# Reading an antibody interface with a bacterial peroxiredoxin

The target is a bacterial thioredoxin-dependent peroxiredoxin, an enzyme that reduces peroxides. The site spans two helical stretches and neighbouring loops, where charged side chains lie beside hydrophobic ones.

Target sequence: MALKEGDKAPDFTLPGDDGKPLSLKKLRGKKIVLYFYPKDDTPGCTKEACGFRDSYAALKRKKVEVIGVSKDSVERHARFKEKYDLPFPLVSDEGGEAIQAYGVWKKKSLYGRSFMGIERSTFLIDEKGVLRGIWRKVKVGGHVEEVEAAIKAL

Starting antibody Fv, heavy-chain and light-chain variable domains: VH: QVQLVQSGAEVKKPGSSVKVSCKASGGTFDDNKINWVRQAPGQGLEWMGGIGSFFDITNYAQKFQGRVTITADKSTSTAYMELSSLRSEDTAVYYCARGADVKVGYGVARDVWGQGTTVTVSS VL: QSVLTQPPSASGTPGQRVTISCSGSSSNIESRWVNWYQQLPGTAPKLLIYDNNQRPSGVPDRFSGSKSGTSASLAISGLQSEDEADYYCAAFDDSLLSRVFGGGIKLTVL

Modelled complex:
Amino acid sequence: MALKEGDKAPDFTLPGDDGKPLSLKKLRGKKIVLYFYPKDDTPGCTKEACGFRDSYAALKRKKVEVIGVSKDSVERHARFKEKYDLPFPLVSDEGGEAIQAYGVWKKKSLYGRSFMGIERSTFLIDEKGVLRGIWRKVKVGGHVEEVEAAIKAL
Amino acid sequence: QVQLVQSGAEVKKPGSSVKVSCKASGGTFDDNKINWVRQAPGQGLEWMGGIGSFFDITNYAQKFQGRVTITADKSTSTAYMELSSLRSEDTAVYYCARGADVKVGYGVARDVWGQGTTVTVSS
Amino acid sequence: QSVLTQPPSASGTPGQRVTISCSGSSSNIESRWVNWYQQLPGTAPKLLIYDNNQRPSGVPDRFSGSKSGTSASLAISGLQSEDEADYYCAAFDDSLLSRVFGGGIKLTVL
């Protein structure tokens, strides 16, 4: 059953880049930009993360938290965050719990070969934990601006 | 073993620009961040910005936004820092530094600094 | 003035243990990895400690780092005359969106 706007965002508790548990339900009272990306320290994923970084001051003023999720380890997340000065948490979902709950584990094709991977997606979650925006198959160019516009319209 | 070799000392007038080069020798920039740090006479270290493994991904200290441009050329393994609208307080030694590359199980000293480039800004 | 505060100087005698401090905040030291740099007179800085308490290859084990809350410390045991240098703590600051260095501390070995 695919998630839609108005649904409750699936909760999770998973390790962040600092090794400490990050629980989505404990972030009630804040808007959340929860984005899923394939892999740390790759061209598209880095551009996406740095785009959110560059807008982070404006997002914080609107009481928005940004959370990135991939299957990378806590250690790889910590290195990625440090390398590109990312000011927001990265969640390690090695087991795929959140990835499956948000329906972002998809068959992908590259150079004629098929494999399973994370479909780049972003979810806008309001202060009550309700999905208010869903972007799937995200194209990185212009995406942060789209998310900012959606936040403003809430 | 990688070394970073910087361009030579420069004397500049206020209002002009300086472009300092930083060439990797015995290795490449691949997957390494290059940071630029300056040190005014008798003062501490000050981060200016850096450029990541994709060469079009930069982060600049807010103090230098609009005055600093950091670039890299993969074909020559050379990074550049250009600082514009120079003032006397920009007189400093400018360092490039390759960020540490931490590898599990291997211990790491991947931090490499250039020798420094003295830039003097005077009338 | 840096958001990371270090005392301006410290001293010790050969063989002594000295501890030098770095005070920050929740936007830097508490939430981020802390690095320490050694700068010998007339030379470029050198990474001494990374990721709070890790030593790069080639750094003697008499150098150690630690972090608690918003403060970080560098300890040097068995002090040697070659340890006379300036020492800087460094971390990213999430409020300034910038890497910051402490003001530096001049260690004199008597």
């Amino acid at each position: 059953m695919a998630l839609k706007e108005g649904d409750k965002a699936p909760d999770f508790t998973l390790p962040g880049d600092d090794g400490k548990p990050l629980s989505l339900k404990k972030l009630r009272g804040k808007k959340i930009v929860l984005y899923f990306y394939p892999k740390d320290d790759t061209p598209g994923c880095t551009k996406e993360a740095c785009g959110f970084r560059d807008s982070y001051a404006a997002l914080k003023r609107k009481k928005v938290e940004v959370i990135g999720v991939s299957k990378d380890s806590v250690e790889r997340h910590a290195r990625f965050k440090e390398k590109y000065d990312l000011p927001f948490p990265l969640v390690s979902d090695e087991g795929g719990e959140a990835i499956q709950a948000y329906g972002v584990w998809k068959k992908k094709s590259l150079y004629g070969r098929s494999f399973m991977g994370i479909e780049r997606s972003t979810f806008l979650i309001d202060e009550k934990g309700v999905l208010r925006g869903i972007w799937r198959k995200v194209k990185v160019g212009g995406h942060v601006e789209e998310v900012e516009a959606a936040i403003k319209a809430l | 073993q990688v070394q970073l070799v910087q361009s030579g000392a420069e004397v500049k007038k206020p209002g002009s620009s300086v472009k300092v080069s930083c060439k990797a020798s015995g290795g490449t920039f691949d997957d390494n961040k290059i940071n630029w740090v300056r040190q005014a006479p008798g003062q501490g270290l000050e981060w200016m910005g850096g450029i990541g493994s994709f060469f079009d991904i930069t982060n600049y200290a807010q103090k230098f936004q609009g005055r600093v441009t950091i670039t890299a050329d993969k074909s020559t393994s050379t990074a550049y820092m250009e600082l514009s609208s120079l003032r006397s307080e920009d007189t400093a030694v400018y360092y490039c530094a390759r960020g540490a590359d931490v590898k599990v199980g291997y211990g790491v000293a991947r931090d490499v600094w250039g020798q420094g480039t003295t830039v003097t800004v005077s009338s | 003035q840096s958001v990371l505060t270090q005392p301006p100087s410290a001293s010790g005698t050969p063989g002594q243990r000295v501890t030098i401090s770095c005070s920050g905040s929740s936007s830097n030291i508490e939430s981020r990895w802390v690095n320490w740099y050694q700068q010998l007179p007339g030379t470029a800085p050198k990474l001494l400690i990374y990721d709070n308490n890790q030593r790069p290859s080639g750094v003697p084990d008499r150098f150690s780092g630690s972090k608690s809350g918003t403060s970080a410390s560098l300890a040097i045991s068995g002090l040697q005359s070659e340890d006379e240098a300036d020492y800087y703590c460094a971390a990213f600051d999430d409020s300034l969106l910038s890497r910051v260095f402490g003001g530096g501390i001049k260690l004199t070995v008597l």

Every structure and outcome here reflects a computational prediction rather than a laboratory measurement. Numbering runs sequentially along each chain and follows no antibody scheme.

At the start, heavy-chain CDR-H2 lies against target T46, C50, R53 and Y84. Heavy-chain K33 and light-chain R99 form salt bridges with target D85, and the latter also pairs with target E82. Each trial modifies the reference, meaning the best design so far.

## The surface around target K81 to P87

Trial 1 is heavy-chain G52I, and its predicted consequence is much stronger binding. Glycine makes no stable contact, whereas isoleucine rests against target K83 and Y84. Light-chain L97 also gains contact with target Y56. The branched hydrocarbon probably fills empty space beside the tyrosine ring and the nonpolar stem of the lysine. This variant becomes the reference.

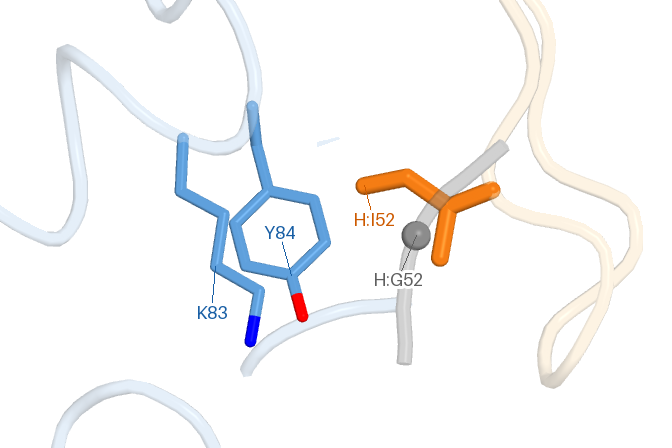
Heavy-chain G52I beside target K83 and Y84, with the old side chain gray, the new one orange and target residues blue. In every panel, a dashed line is a polar contact in that particular model; the text follows the consensus of the predictions, so the two can differ.

Trial 2, light-chain F92L + R99S, gives a modelled interface far worse than that of the reference. Leucine still touches target D85 and adds E82, but serine loses the arginine's salt bridges to both and its hydrogen bond to the E82 backbone. Light-chain L97 also leaves target Y56 and A57. Lost polar contacts and packing could both matter, and neither swap is kept.

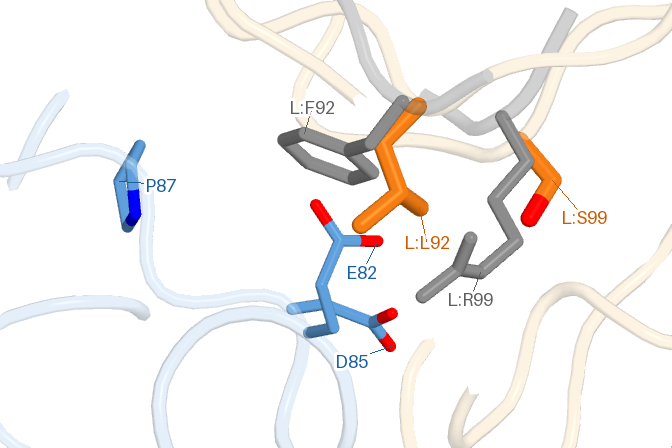
Light-chain F92L + R99S with target E82, D85 and P87.

In trial 3, the light-chain R32D + L97N variant is expected to lose a great deal of affinity. In the reference, the arginine lies along target K81 and hydrogen-bonds to the L86 backbone, while the leucine covers target Y56, A57 and P87. Aspartate and asparagine plausibly give up that packing, but the variant cannot be placed reliably, so its contacts are unknown. The reference stands.

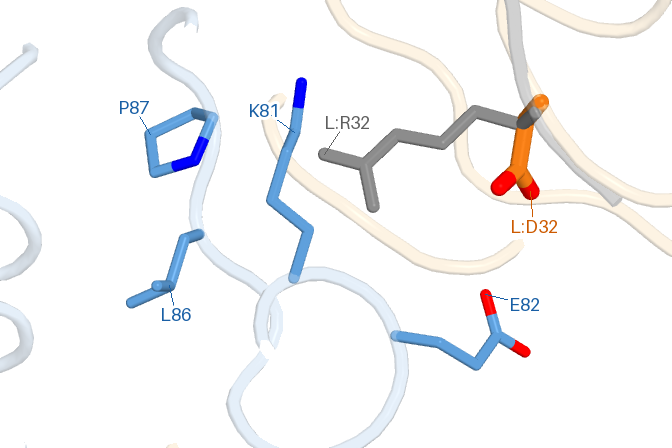
Light-chain R32D, laid onto the earlier design's pose, with target K81, E82, L86 and P87.

## CDR-H2 and the patch around target T46

For trial 4, heavy-chain I57Y, the computed change in binding is a decrease. Isoleucine contacts target C50, and tyrosine extends this to T46 and K47. Heavy-chain K33 gains a hydrogen bond to the target K83 backbone, but heavy-chain N59 no longer rests on target R53. The larger ring may disturb its neighbours, so a wider footprint need not mean a better fit. Isoleucine stays.

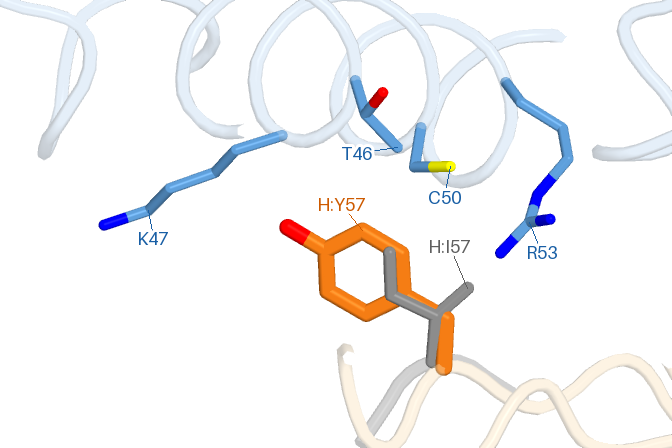
Heavy-chain I57Y with target T46, K47, C50 and R53.

Trial 5 combines heavy-chain F55N + light-chain S31F, and the model says this weakens the interface. Heavy-chain position 55 trades packing against target P43, T46 and Y84 for a hydrogen bond to Y84, which heavy-chain I57 now touches too. The new light-chain phenylalanine meets target D18 and K20, where serine had no lasting contact. Either the lost packing or a hydrophobic ring among charges could be costly. The pair is set aside.

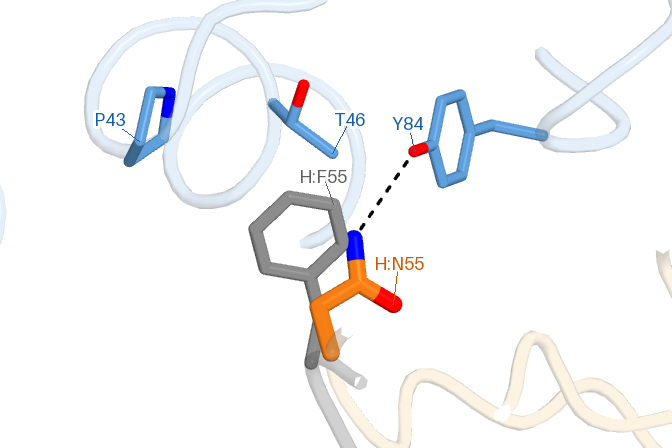
Heavy-chain F55N with target P43, T46 and Y84.

## The charged face from target R79 to D85

Trial 6 is heavy-chain V102R + light-chain F92G, with stronger binding as the predicted consequence. Like valine, the new arginine only grazes target R79, and glycine gives up the phenylalanine's contact with target D85.

The gains appear elsewhere in the light chain: its R32 forms a salt bridge with target D85, its D94 pairs with target K81, and its W33 makes a backbone hydrogen bond to target E82. Light-chain R32 also escapes the like charge of target K81, although it and light-chain R99 lose hydrogen bonds to the target backbone. Removing the ring may let these loops settle differently, but neither swap is tested alone. Both enter the reference.

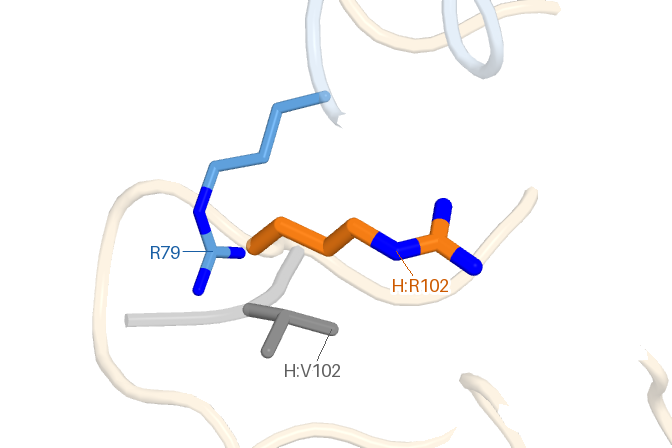
Heavy-chain V102R near target R79.

In trial 7, the heavy-chain D31I + light-chain R99K variant is predicted to lose affinity sharply. Isoleucine forfeits the aspartate's salt bridge with target K83, though it also removes a like-charge approach to target D41. Lysine pairs with target D85 but not E82, whereas arginine's broad charged group spans both. Either missing bridge could contribute, and both swaps are dropped.

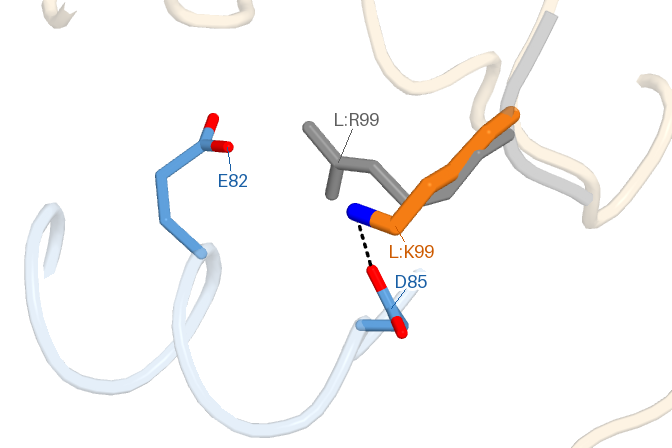
Light-chain R99K with target E82 and D85.

For trial 8, heavy-chain Y106S, the computed change in binding is essentially none. Tyrosine only brushes target R79, and serine has no stable partner. This ring appears to contribute little despite its place in CDR-H3. The reference keeps tyrosine.

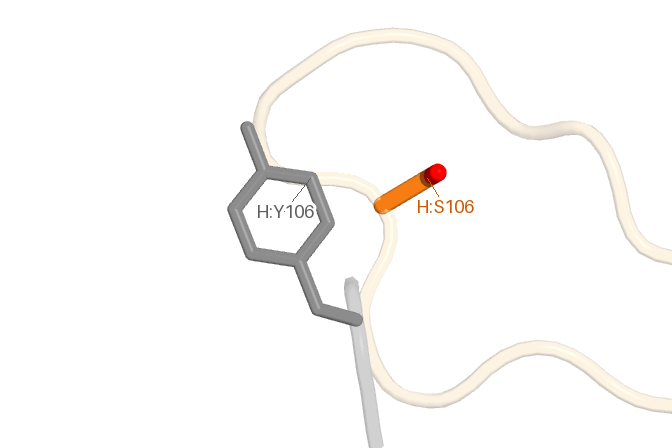
Heavy-chain Y106S, with the old binder laid onto the new pose and no target residue close enough to draw.

Trial 9 makes heavy-chain N59W + light-chain R32E, which the model says greatly weakens the interface. In the reference, the asparagine rests on target R53, and the arginine lies against target K81 while pairing with E82 and D85. Glutamate could repel those acids and tryptophan could crowd its site, but no dependable binding pose emerges to check either idea. Neither swap is kept.

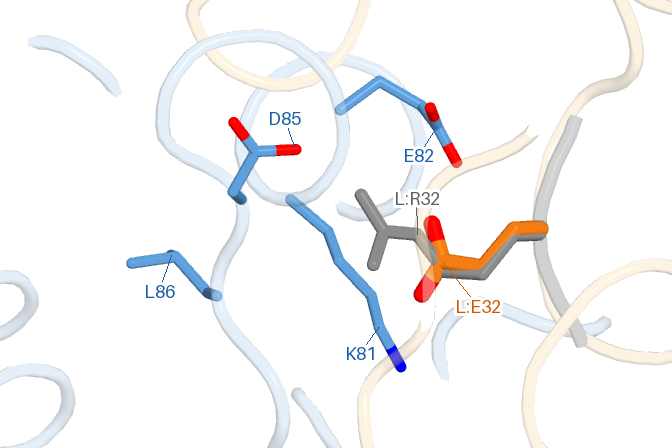
Light-chain R32E, laid onto the earlier design's pose, with target K81, E82, D85 and L86.

Trial 10, light-chain D51S + R99N, gives a modelled interface about equal to that of the reference. Serine loses only a marginal contact with target R79. Asparagine replaces the salt bridges to target E82 and D85 with a hydrogen bond to D85, and heavy-chain I57 gains contact with target Y84. This qualifies trials 2 and 7: light-chain position 99 can do without a positive charge, at least in this combination. The reference is unchanged.

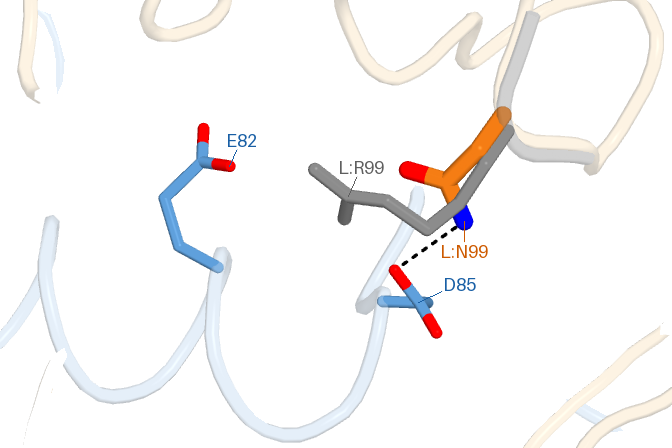
Light-chain R99N with target E82 and D85.

## Packing around target Y84 and P87, and the nearby rim

Trial 11 is heavy-chain F55N + light-chain D94N, and the predicted consequence is stronger binding. The heavy-chain asparagine again exchanges ring packing for a hydrogen bond to target Y84. Heavy-chain I57 also reaches that tyrosine, and heavy-chain K33 hydrogen-bonds to the target K83 backbone. Light-chain position 94 stays on target P87 but loses its salt bridge with K81.

Since heavy-chain F55N also appears in the weaker variant of trial 5, the accompanying swap or the changed reference probably makes the difference. Both swaps are carried forward.

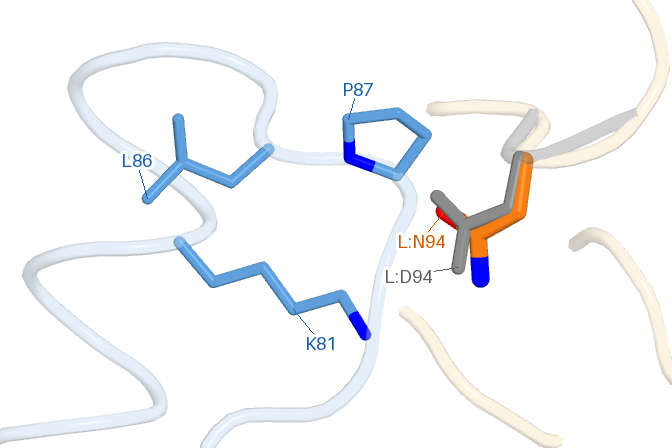
Light-chain D94N with target K81, L86 and P87.

In trial 12, the heavy-chain I57L + light-chain N94S variant is expected to lose affinity. Leucine keeps the contact with target Y84 but loses C50, while serine still touches target P87. Together with trial 4, this suggests that isoleucine's shape suits heavy-chain position 57, although the serine may share the cost. The reference stands.

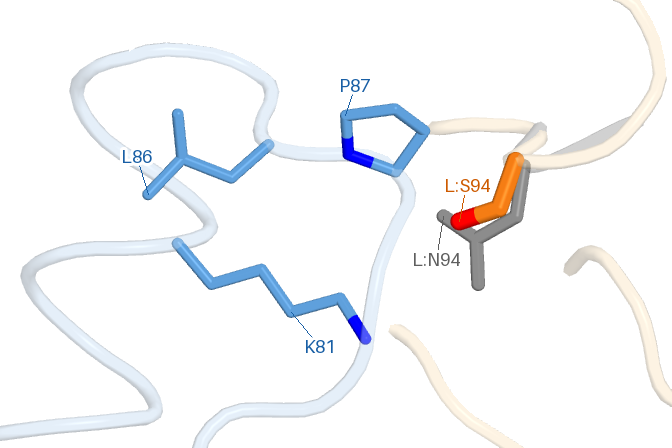
Light-chain N94S with target K81, L86 and P87.

For trial 13, heavy-chain T58Q + light-chain L97H, computed binding decreases. Glutamine retains the backbone hydrogen bond to target R53, and histidine touches target Y56, A57 and P87 as leucine does. Heavy-chain K33 loses its bond to the target K83 backbone. A polar ring may suit this hydrophobic patch less well than leucine, but the swaps are not separated. Neither is kept.

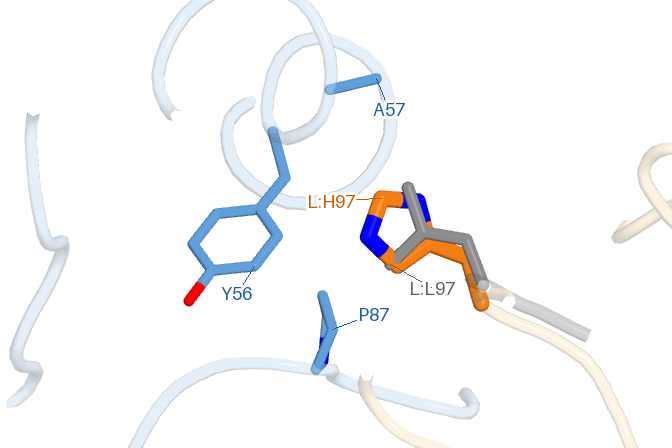
Light-chain L97H with target Y56, A57 and P87.

Trial 14 makes heavy-chain T58D + light-chain S31R, which the model says leaves the interface about as strong. The bond to target R53 survives again, as expected for one made through the binder's backbone. Light-chain position 31 shifts from grazing target D17 to grazing D18. Heavy-chain K33 loses the same bond as in trial 13, so that loss alone seems a poor explanation there. The reference is retained.

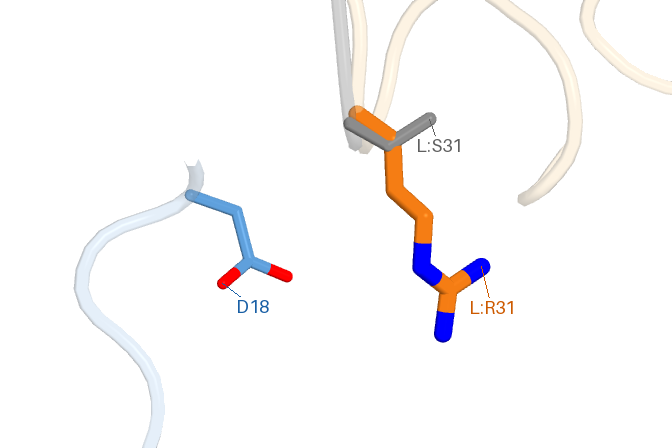
Light-chain S31R near target D18.

Trial 15 is heavy-chain I52L + light-chain R32K, and the predicted consequence is much weaker binding. The reference uses these residues to cover target K83 and Y84 and to pair with target E82 and D85. Both swaps preserve chemical class, yet the variant has no reliable pose. Branching or the geometry of the charged group may matter, but there are no new contacts to show which. Both swaps are dropped.

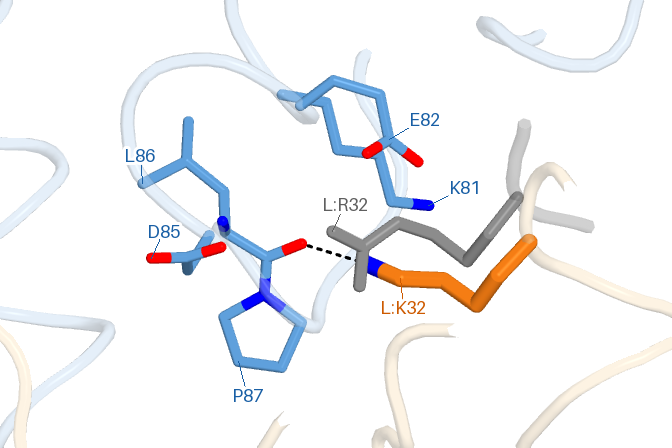
Light-chain R32K, laid onto the earlier design's pose, with target K81, E82, D85, L86 and P87.

## The whole interface

The best design comes from trial 11 and carries heavy-chain G52I + F55N + V102R and light-chain F92G + D94N. Its interface is modelled with confidence, and it is predicted to bind far better than the start.

Final sequence: VH: QVQLVQSGAEVKKPGSSVKVSCKASGGTFDDNKINWVRQAPGQGLEWMGGIISFNDITNYAQKFQGRVTITADKSTSTAYMELSSLRSEDTAVYYCARGADRKVGYGVARDVWGQGTTVTVSS VL: QSVLTQPPSASGTPGQRVTISCSGSSSNIESRWVNWYQQLPGTAPKLLIYDNNQRPSGVPDRFSGSKSGTSASLAISGLQSEDEADYYCAAGDNSLLSRVFGGGIKLTVL

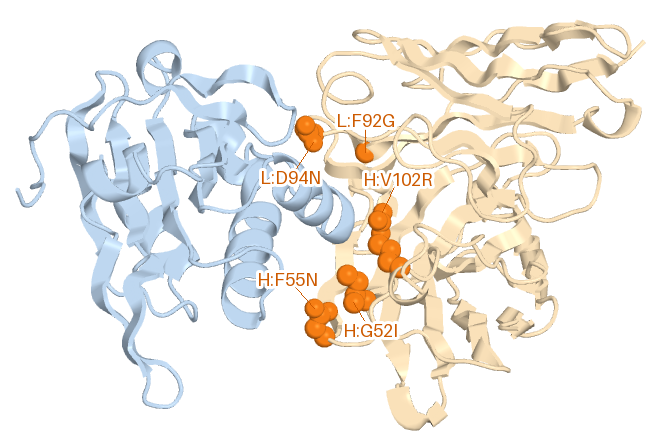
The final complex, with the target pale blue, the binder pale orange and side chains that differ from the start as orange spheres.

The predictions favour well-fitted aliphatic side chains: isoleucine at heavy-chain 52 against target K83 and Y84, isoleucine at heavy-chain 57 against target C50 and Y84, and leucine at light-chain 97 over target Y56, A57 and P87. Only heavy-chain G52I shows a gain in isolation.

They also favour complementary charges, with light-chain R32 facing target E82 and D85, heavy-chain K33 facing target D85, and heavy-chain D31 facing target K83. Light-chain 99 suits arginine, with asparagine tolerated in one pairing. Glycine at light-chain 92, arginine at heavy-chain 102 and asparagines at heavy-chain 55 and light-chain 94 are supported only in combination, while heavy-chain 58 and 106 appear more permissive.

The predictions argue against tyrosine at heavy-chain 57 and, on the evidence of paired swaps, against polar residues at light-chain 97 or replacing light-chain R32, even with lysine.